User: The target is a bacterial GIY-YIG domain-containing protein: MDKHYVYIVKCKDDSLYTGYAKNVEQRVAKHNKGLGAKYTKVRRPVVLVYQEVYETKSEALKREYQIKQYSRNKKLALIKEG

The starting nanobody is: QVQLQESGGGLVQAGGSLRLSCTASGRTSSIFSMGWFRQAPGKEREFVATVILINGYTDYADSVKGRFTISRDNAKNTVYLQMNSLKPEDTAVYYCAARPSEGPGSSYPYRYWGQGTQVTVSS

Predicted starting complex, target first:
């Protein structure tokens, strides 16, 4: 069964970036090589601070969208205690 | 399945220090992060500290920043909470908790919990 992840990285400027990946470690490495997203490229290095796992891509993408709508404080609460 | 066992609680005077330990057993490769929560009588359980096992990232409740330090020893499947400059308001049962890296369904926060260890800070 494929695993589907939603993750949050913290950027050099302390901003938070939410994404989707099948392999979070590889995706974070891609961000740090400047090959990930425009947002993270100019804010490297980034560090993984949160992830969730889902059985389907659809569930993960829905959650990614939901988390992207959260305020910074709500994302920080998620990172600390879920 | 993961089991968590806390140790190191006790009675200490204000201004003192204590180190809590939590050892994970079972399917420890399925743990993403471990952390500490605490609950005083009549209060809700509150977050204290967390560490992501793969990269060592840590975060703390504002009330303990600068006084408490979480650390990990991956070889022993253990996390520690070093508590310095203890205050009477730190008195609580301290629980170790773990977030899975795998499992059914959605965003479960801390899925595994220890039985807790009592910390009592006297004035």
């Amino acid at each position: 069964m494929d695993k589907h992840y939603v993750y949050i990285v913290k950027c050099k400027d302390d901003s938070l970036y939410t994404g989707y990946a099948k392999n979070v470690e590889q995706r974070v490495a891609k961000h740090n090589k400047g090959l990930g997203a425009k947002y993270t490229k100019v804010r490297r290095p980034v560090v993984l601070v949160y992830q969730e796992v889902y059985e389907t891509k659809s569930e993960a993408l829905k959650r990614e969208y939901q988390i992207k709508q959260y305020s910074r404080n709500k994302k920080l609460a998620l990172i600390k205690e879920g | 399945q993961v089991q968590l066992q806390e140790s190191g609680g006790g009675l200490v005077q204000a201004g003192g220090s204590l180190r809590l330990s939590c050892t994970a057993s079972g399917r420890t490769s399925s743990i993403f992060s471990m952390g500490w929560f605490r609950q005083a009588p009549g209060k809700e359980r509150e977050f204290v500290a967390t560490v992501i096992l793969i990269n060592g990232y840590t975060d703390y409740a504002d009330s303990v920043k600068g006084r408490f330090t979480i650390s990990r020893d991956n070889a022993k499947n253990t996390v520690y909470l070093q508590m310095n400059s203890l205050k009477p308001e730190d008195t609580a049962v301290y629980y170790c908790a773990a977030r899975p890296s795998e499992g059914p369904g959605s965003s479960y926060p801390y899925r595994y919990w220890g039985q807790g260890t009592q910390v009592t800070v006297s004035s």

Where do they meet?

Model: Binder CDR2 and F32 in CDR1 lie against the target strand around L48 to Q51. CDR3 reaches target K3, Y54 and the helix from L78 to E81, which the framework also touches. Numbering is sequential along each chain. All structures and effects here are computed, not measured.

User: Does I52N+P104N+G105F retain less affinity than the starting design?

Model: Yes, far less is predicted, and no reliable pose emerges. Binder I52 originally rests on target V49, a hydrophobic contact that polar asparagine may suit poorly, though any of the mutations could be responsible.

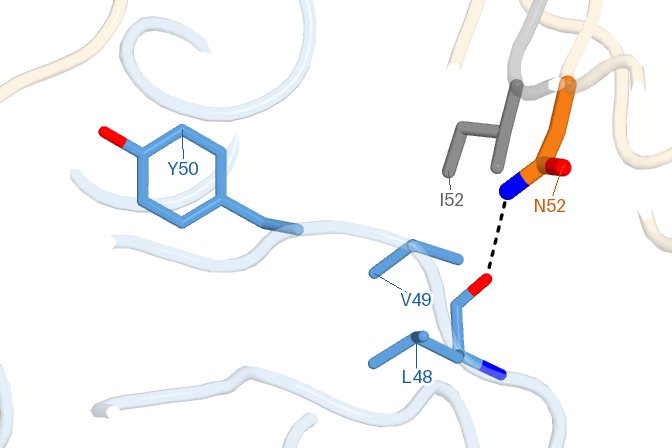
I52N near target L48, V49 and Y50, with the old side chain gray, the new one orange and target residues blue. Dashes in these pictures mark polar contacts in a single prediction; the description keeps to bonds found in a majority of the models.

User: Good or bad for binding: F32Q+N55M+G105Y+S107N?

Model: Very bad in the prediction, with no settled pose. The mutations remove a ring lying on target L48, Y50 and Q51, and an asparagine that hydrogen-bonds to the L48 backbone. Either loss could matter.

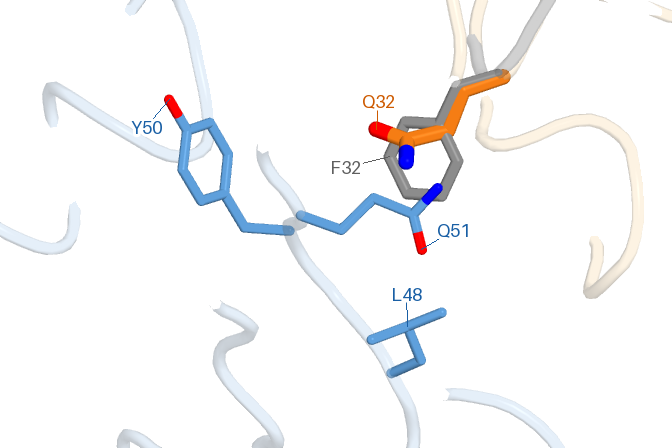
F32Q overlaid on the earlier pose, beside target L48, Y50 and Q51.

User: How does T50D+G105W+S106G change binding?

Model: It sharply erodes predicted binding, leaving the pose uncertain. Binder S106 had packed against target Y54, while G105 only grazed V53 and Y54. Tryptophan may be too bulky there.

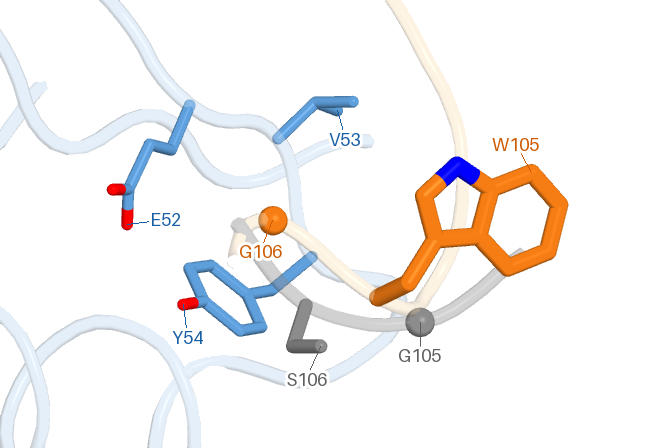
G105W and S106G near target E52, V53 and Y54.

User: Is N55I+Y57L+E102Q enhancing, neutral or detrimental?

Model: Strongly detrimental, as modelled, without a dependable pose. It removes side chains that hydrogen-bond to target L48 and K10, plus the charge pairing with K3. Their separate costs are unknown.

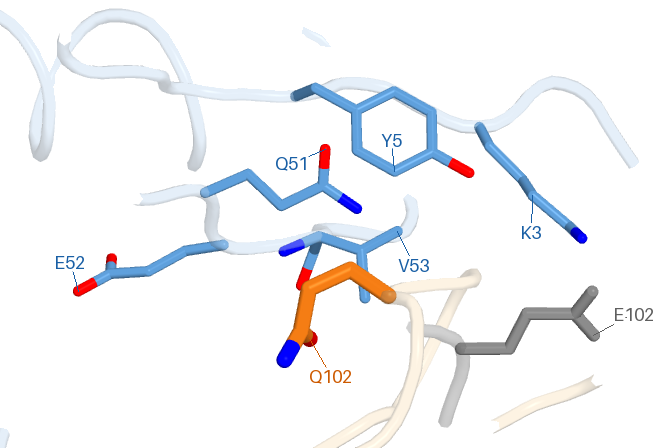
E102Q overlaid on the earlier pose, near target K3 and Y5.

User: Does T50Y+Y57L+S107A retain less affinity?

Model: Yes, much less is expected. Binder Y50 gains packing on target I79 and K80, but L57 keeps only V49, losing the hydrogen bond to K10. Binder D59 and S106 also lose their packing. The starting design still leads.

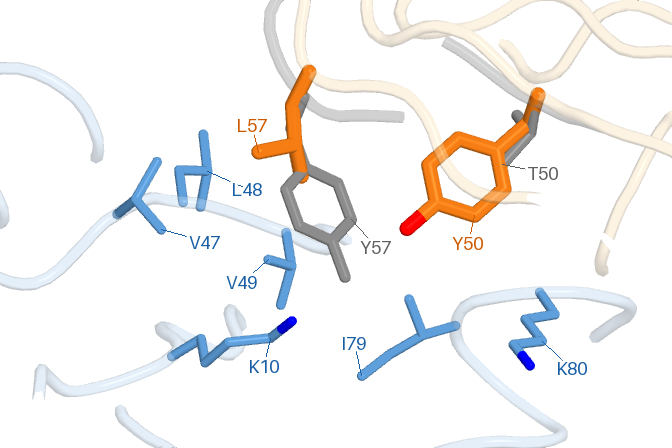
Y57L and T50Y near target K10, V49, I79 and K80.

User: Is I52V+S106G+S107P+Y108M good or bad?

Model: Good, by prediction, and this round's design is carried forward. Where binder Y108 had no stable contact, M108 packs on target Y50 and E52 and hydrogen-bonds to Y50 through its backbone. The G106 backbone bonds to target Y54, and V52 keeps V49, although binder Y110 loses its bond to K80. Flexible methionine and a reshaped loop may fit the strand more closely.

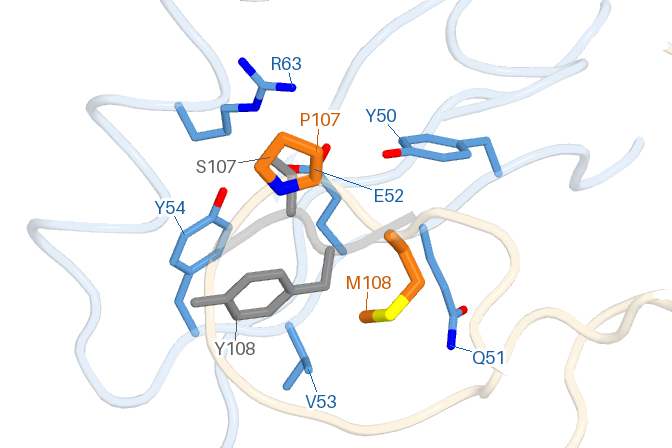
Y108M and S107P near target Y50, E52, Y54 and R63.

User: What does Y57W+P104I+Y110W do to binding?

Model: It boosts predicted binding, giving a new best design so far. W57 gives up a hydrogen bond to target K10 but extends its packing to I79. I104 covers target V53, Y54 and E55, where proline had no lasting contact. W110 bonds to the target K80 backbone and packs on E81, both only brushed by tyrosine. Binder G105 also pairs backbones with target V53. Greater hydrophobic coverage probably helps, but no mutation can be credited alone.

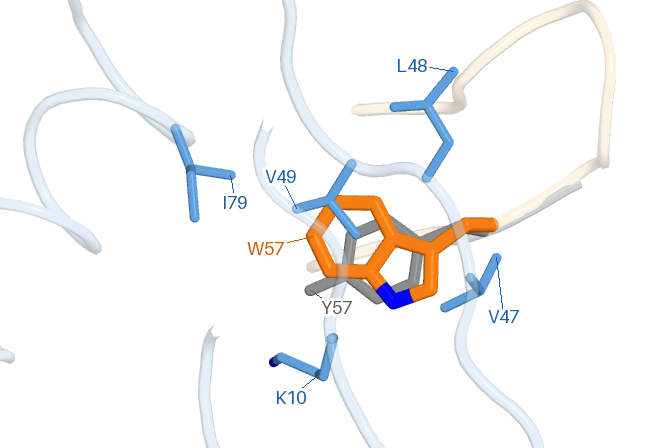
Y57W against target K10, V47, V49 and I79.

User: How would you classify F32H+V52L+S101E?

Model: As severely detrimental to computed affinity. Binder F32 spans target L48 through Q51, whereas histidine keeps only Q51. L52 adds target L48, but E101 makes only glancing contacts, and binder N55, W57 and R99 each lose some packing.

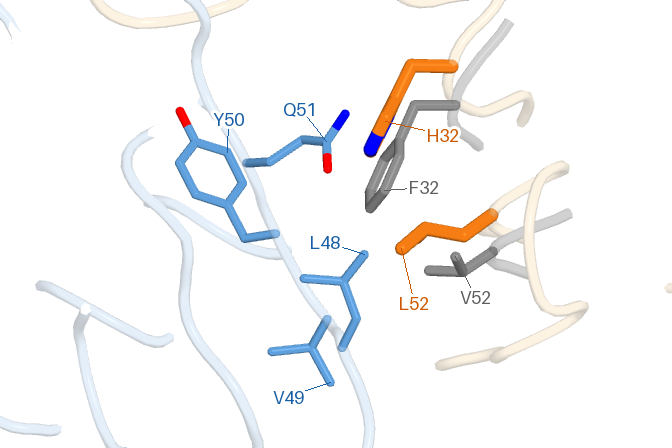
F32H and V52L along target L48 to Q51.

User: Does F32H alone retain less affinity than the best design so far?

Model: Yes, far less in the model, with no reliable pose. This isolates binder position 32. Smaller, more polar histidine apparently cannot replace phenylalanine on the largely hydrophobic patch at target L48, V49 and Y50.

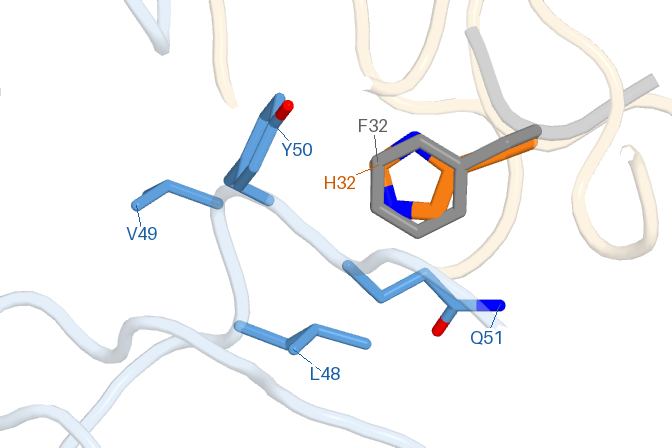
F32H beside target L48, V49, Y50 and Q51.

User: Good or bad: R99G+G103L+G106K+M108G?

Model: Predicted to be very bad, and the pose is unresolved. Binder R99 and M108 both pack on target Y50, and R99 also bonds to the L78 and I79 backbone. Glycines offer no side chains for those jobs.

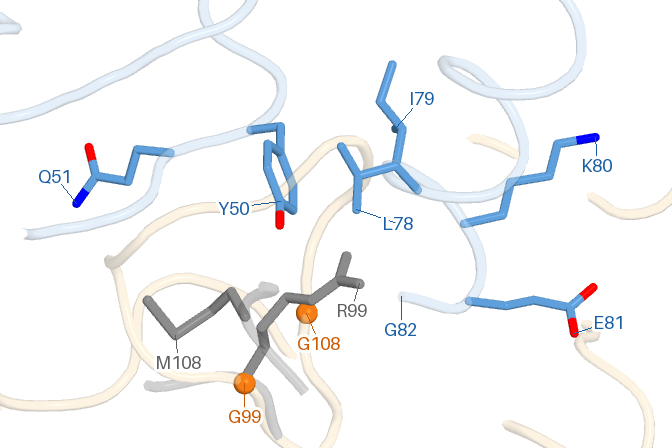
R99G and M108G overlaid on the earlier pose, near target Y50, L78 and I79.

User: How does F32L+S101T+G103T affect binding?

Model: It greatly erodes modelled binding. T101 gains a backbone hydrogen bond to target Q51, but L32 only skims L48 and Q51, and binder I54 leaves target E25. This suggests position 32 needs a broad ring as well as hydrophobicity, though it is not changed alone.

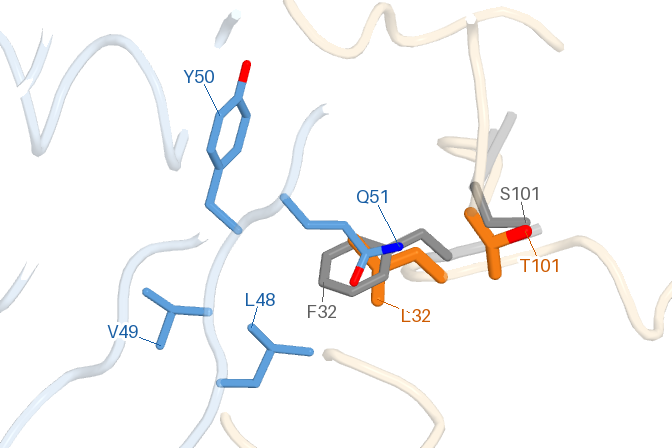
F32L and S101T near target L48 to Q51.

User: Which class fits R99T+G105R+G106F+P107R?

Model: Heavily detrimental, by prediction, with no convincing pose. Threonine is probably too short for the bonds R99 makes to the target helix. Three large side chains may also crowd the turn where binder G105 pairs with target V53.

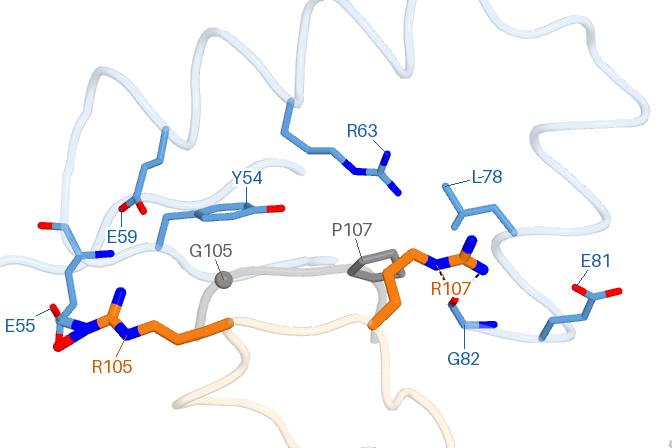
P107R and G105R near target Y54, E55, R63 and L78.

User: Does I54K+D59Q+R99I+W110Y retain less affinity?

Model: Yes, far less is computed, and no pose is trustworthy. Lysine might pair with target E25, where binder I54 packs, but isoleucine cannot donate R99's side-chain hydrogen bonds, and the W110 contacts at target K80 and E81 are also at risk.

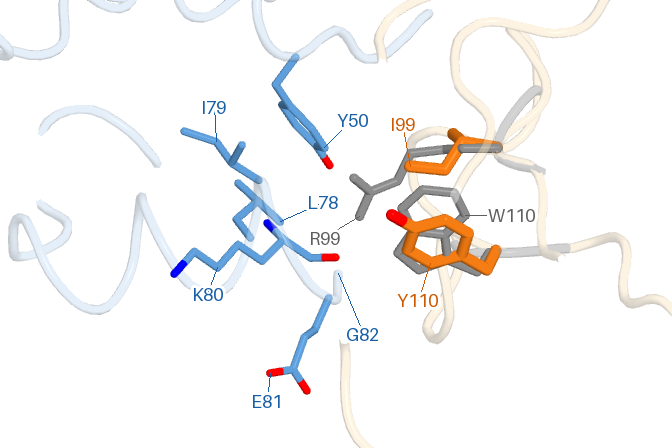
R99I and W110Y overlaid on the earlier pose, near target Y50 and L78 to E81.

User: Is G103E good or bad for binding?

Model: Good, as predicted, so it joins the best design so far. Like glycine, the glutamate only grazes target V53. However, binder E102 now packs on and hydrogen-bonds to target Y5, and M108 adds Q51. The benefit may be indirect, through the loop's shape.

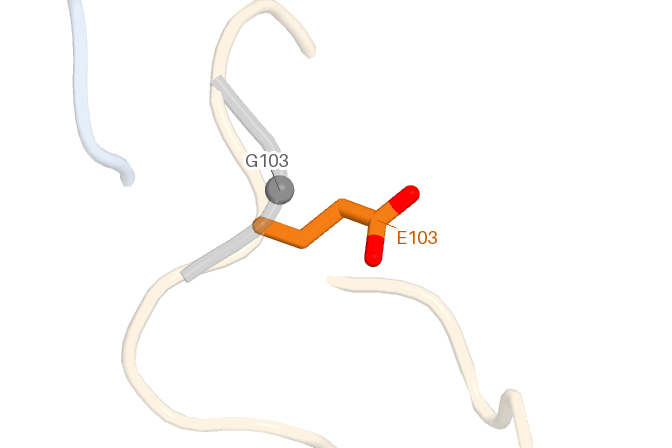
G103E, with no target residue close enough to draw.

User: What does M108Y do?

Model: It erodes predicted binding. Restoring tyrosine loses the packing on target Y50 and Q51 and the backbone bond to Y50, while binder G106 loses its bond to target Y54. The rigid ring apparently cannot settle where methionine does.

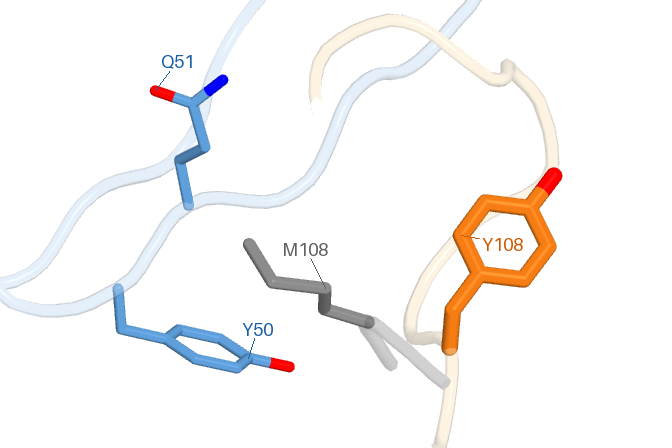
M108Y beside target Y50 and Q51.

User: Enhancing, neutral or detrimental: F32I+S101A+G105P+G106N?

Model: Strongly detrimental in the model, with no clear pose. The binder's F32 ring goes, along with both glycines whose backbones bond to target V53 and Y54. Proline also lacks a backbone NH, which could disrupt that pairing.

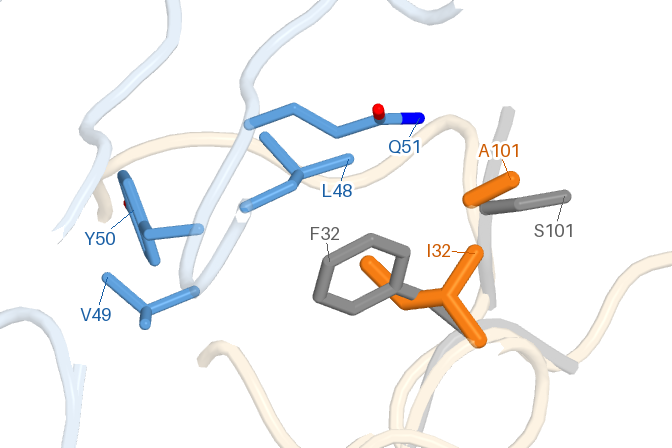
F32I and S101A overlaid on the earlier pose, along target L48 to Q51.

User: Does V52Y retain less affinity?

Model: Yes, much less is predicted. Tyrosine keeps the packing on target V49 and adds a bond to its backbone. But binder F32 loses target V49 and Y50, and R99 loses Y50, so the extra bulk seems to displace more valuable contacts.

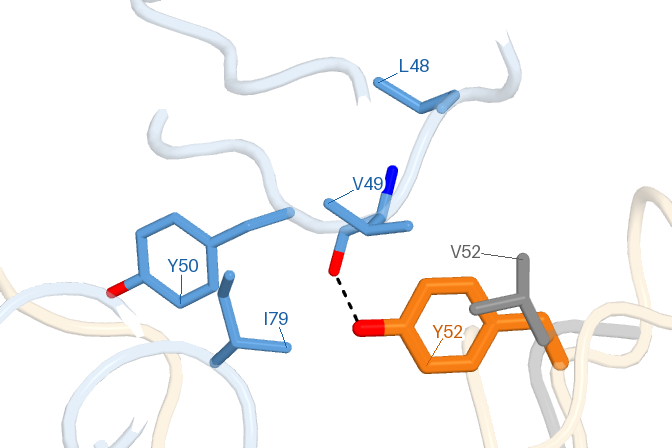
V52Y near target L48, V49, Y50 and I79.

User: Good or bad: I104Y?

Model: Neither, as predicted affinity is about the same, and I104 stays. Tyrosine keeps target Y54 and E55 and adds V53, while binder G106 loses its bond to target Y54. The changes may offset each other.

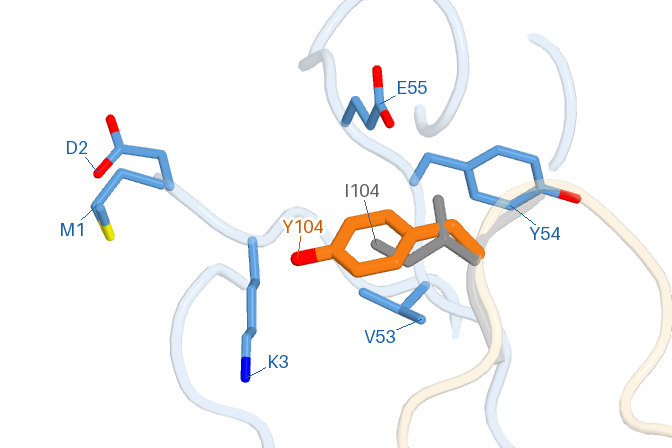
I104Y near target V53, Y54 and E55.

User: Which design is best overall, and what does this target want?

Model: The best carries I52V+Y57W+G103E+P104I+S106G+S107P+Y108M+Y110W. It is predicted to bind far better than the start, with a confidently modelled interface.

Its sequence is: QVQLQESGGGLVQAGGSLRLSCTASGRTSSIFSMGWFRQAPGKEREFVATVVLINGWTDYADSVKGRFTISRDNAKNTVYLQMNSLKPEDTAVYYCAARPSEEIGGPMPWRYWGQGTQVTVSS

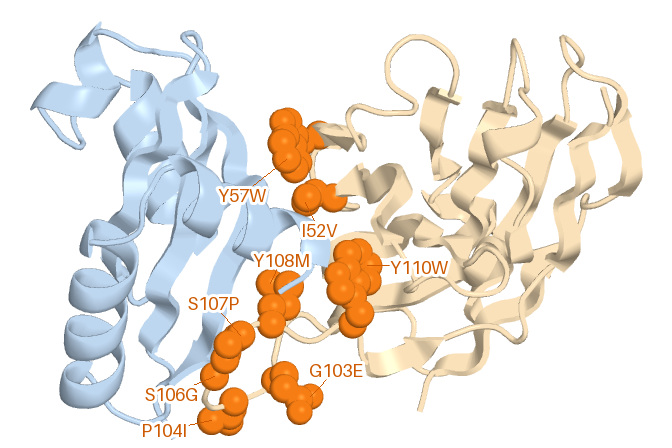
The final complex, target pale blue and binder pale orange, with mutated side chains as orange spheres.

Along the target strand from V47 to Q51, the predictions favor phenylalanine at binder position 32, a compact hydrophobic residue at 52 and methionine at 108, each supported by a single mutation. They also favor glutamate at 103, and accept isoleucine or tyrosine at 104.

Other preferences rest on combined mutations. They include binder W57 over target V49 and I79, and glycines at 105 and 106 for backbone bonds to target V53 and Y54. Binder R99 and W110 hydrogen-bond to the target backbone from L78 to K80, N55 bonds to target L48, and E102 pairs with target K3.

The predictions argue against replacing binder F32 or R99, crowding position 52, or loading the glycine turn with large side chains. A new contact appears to be worth little if it displaces established ones.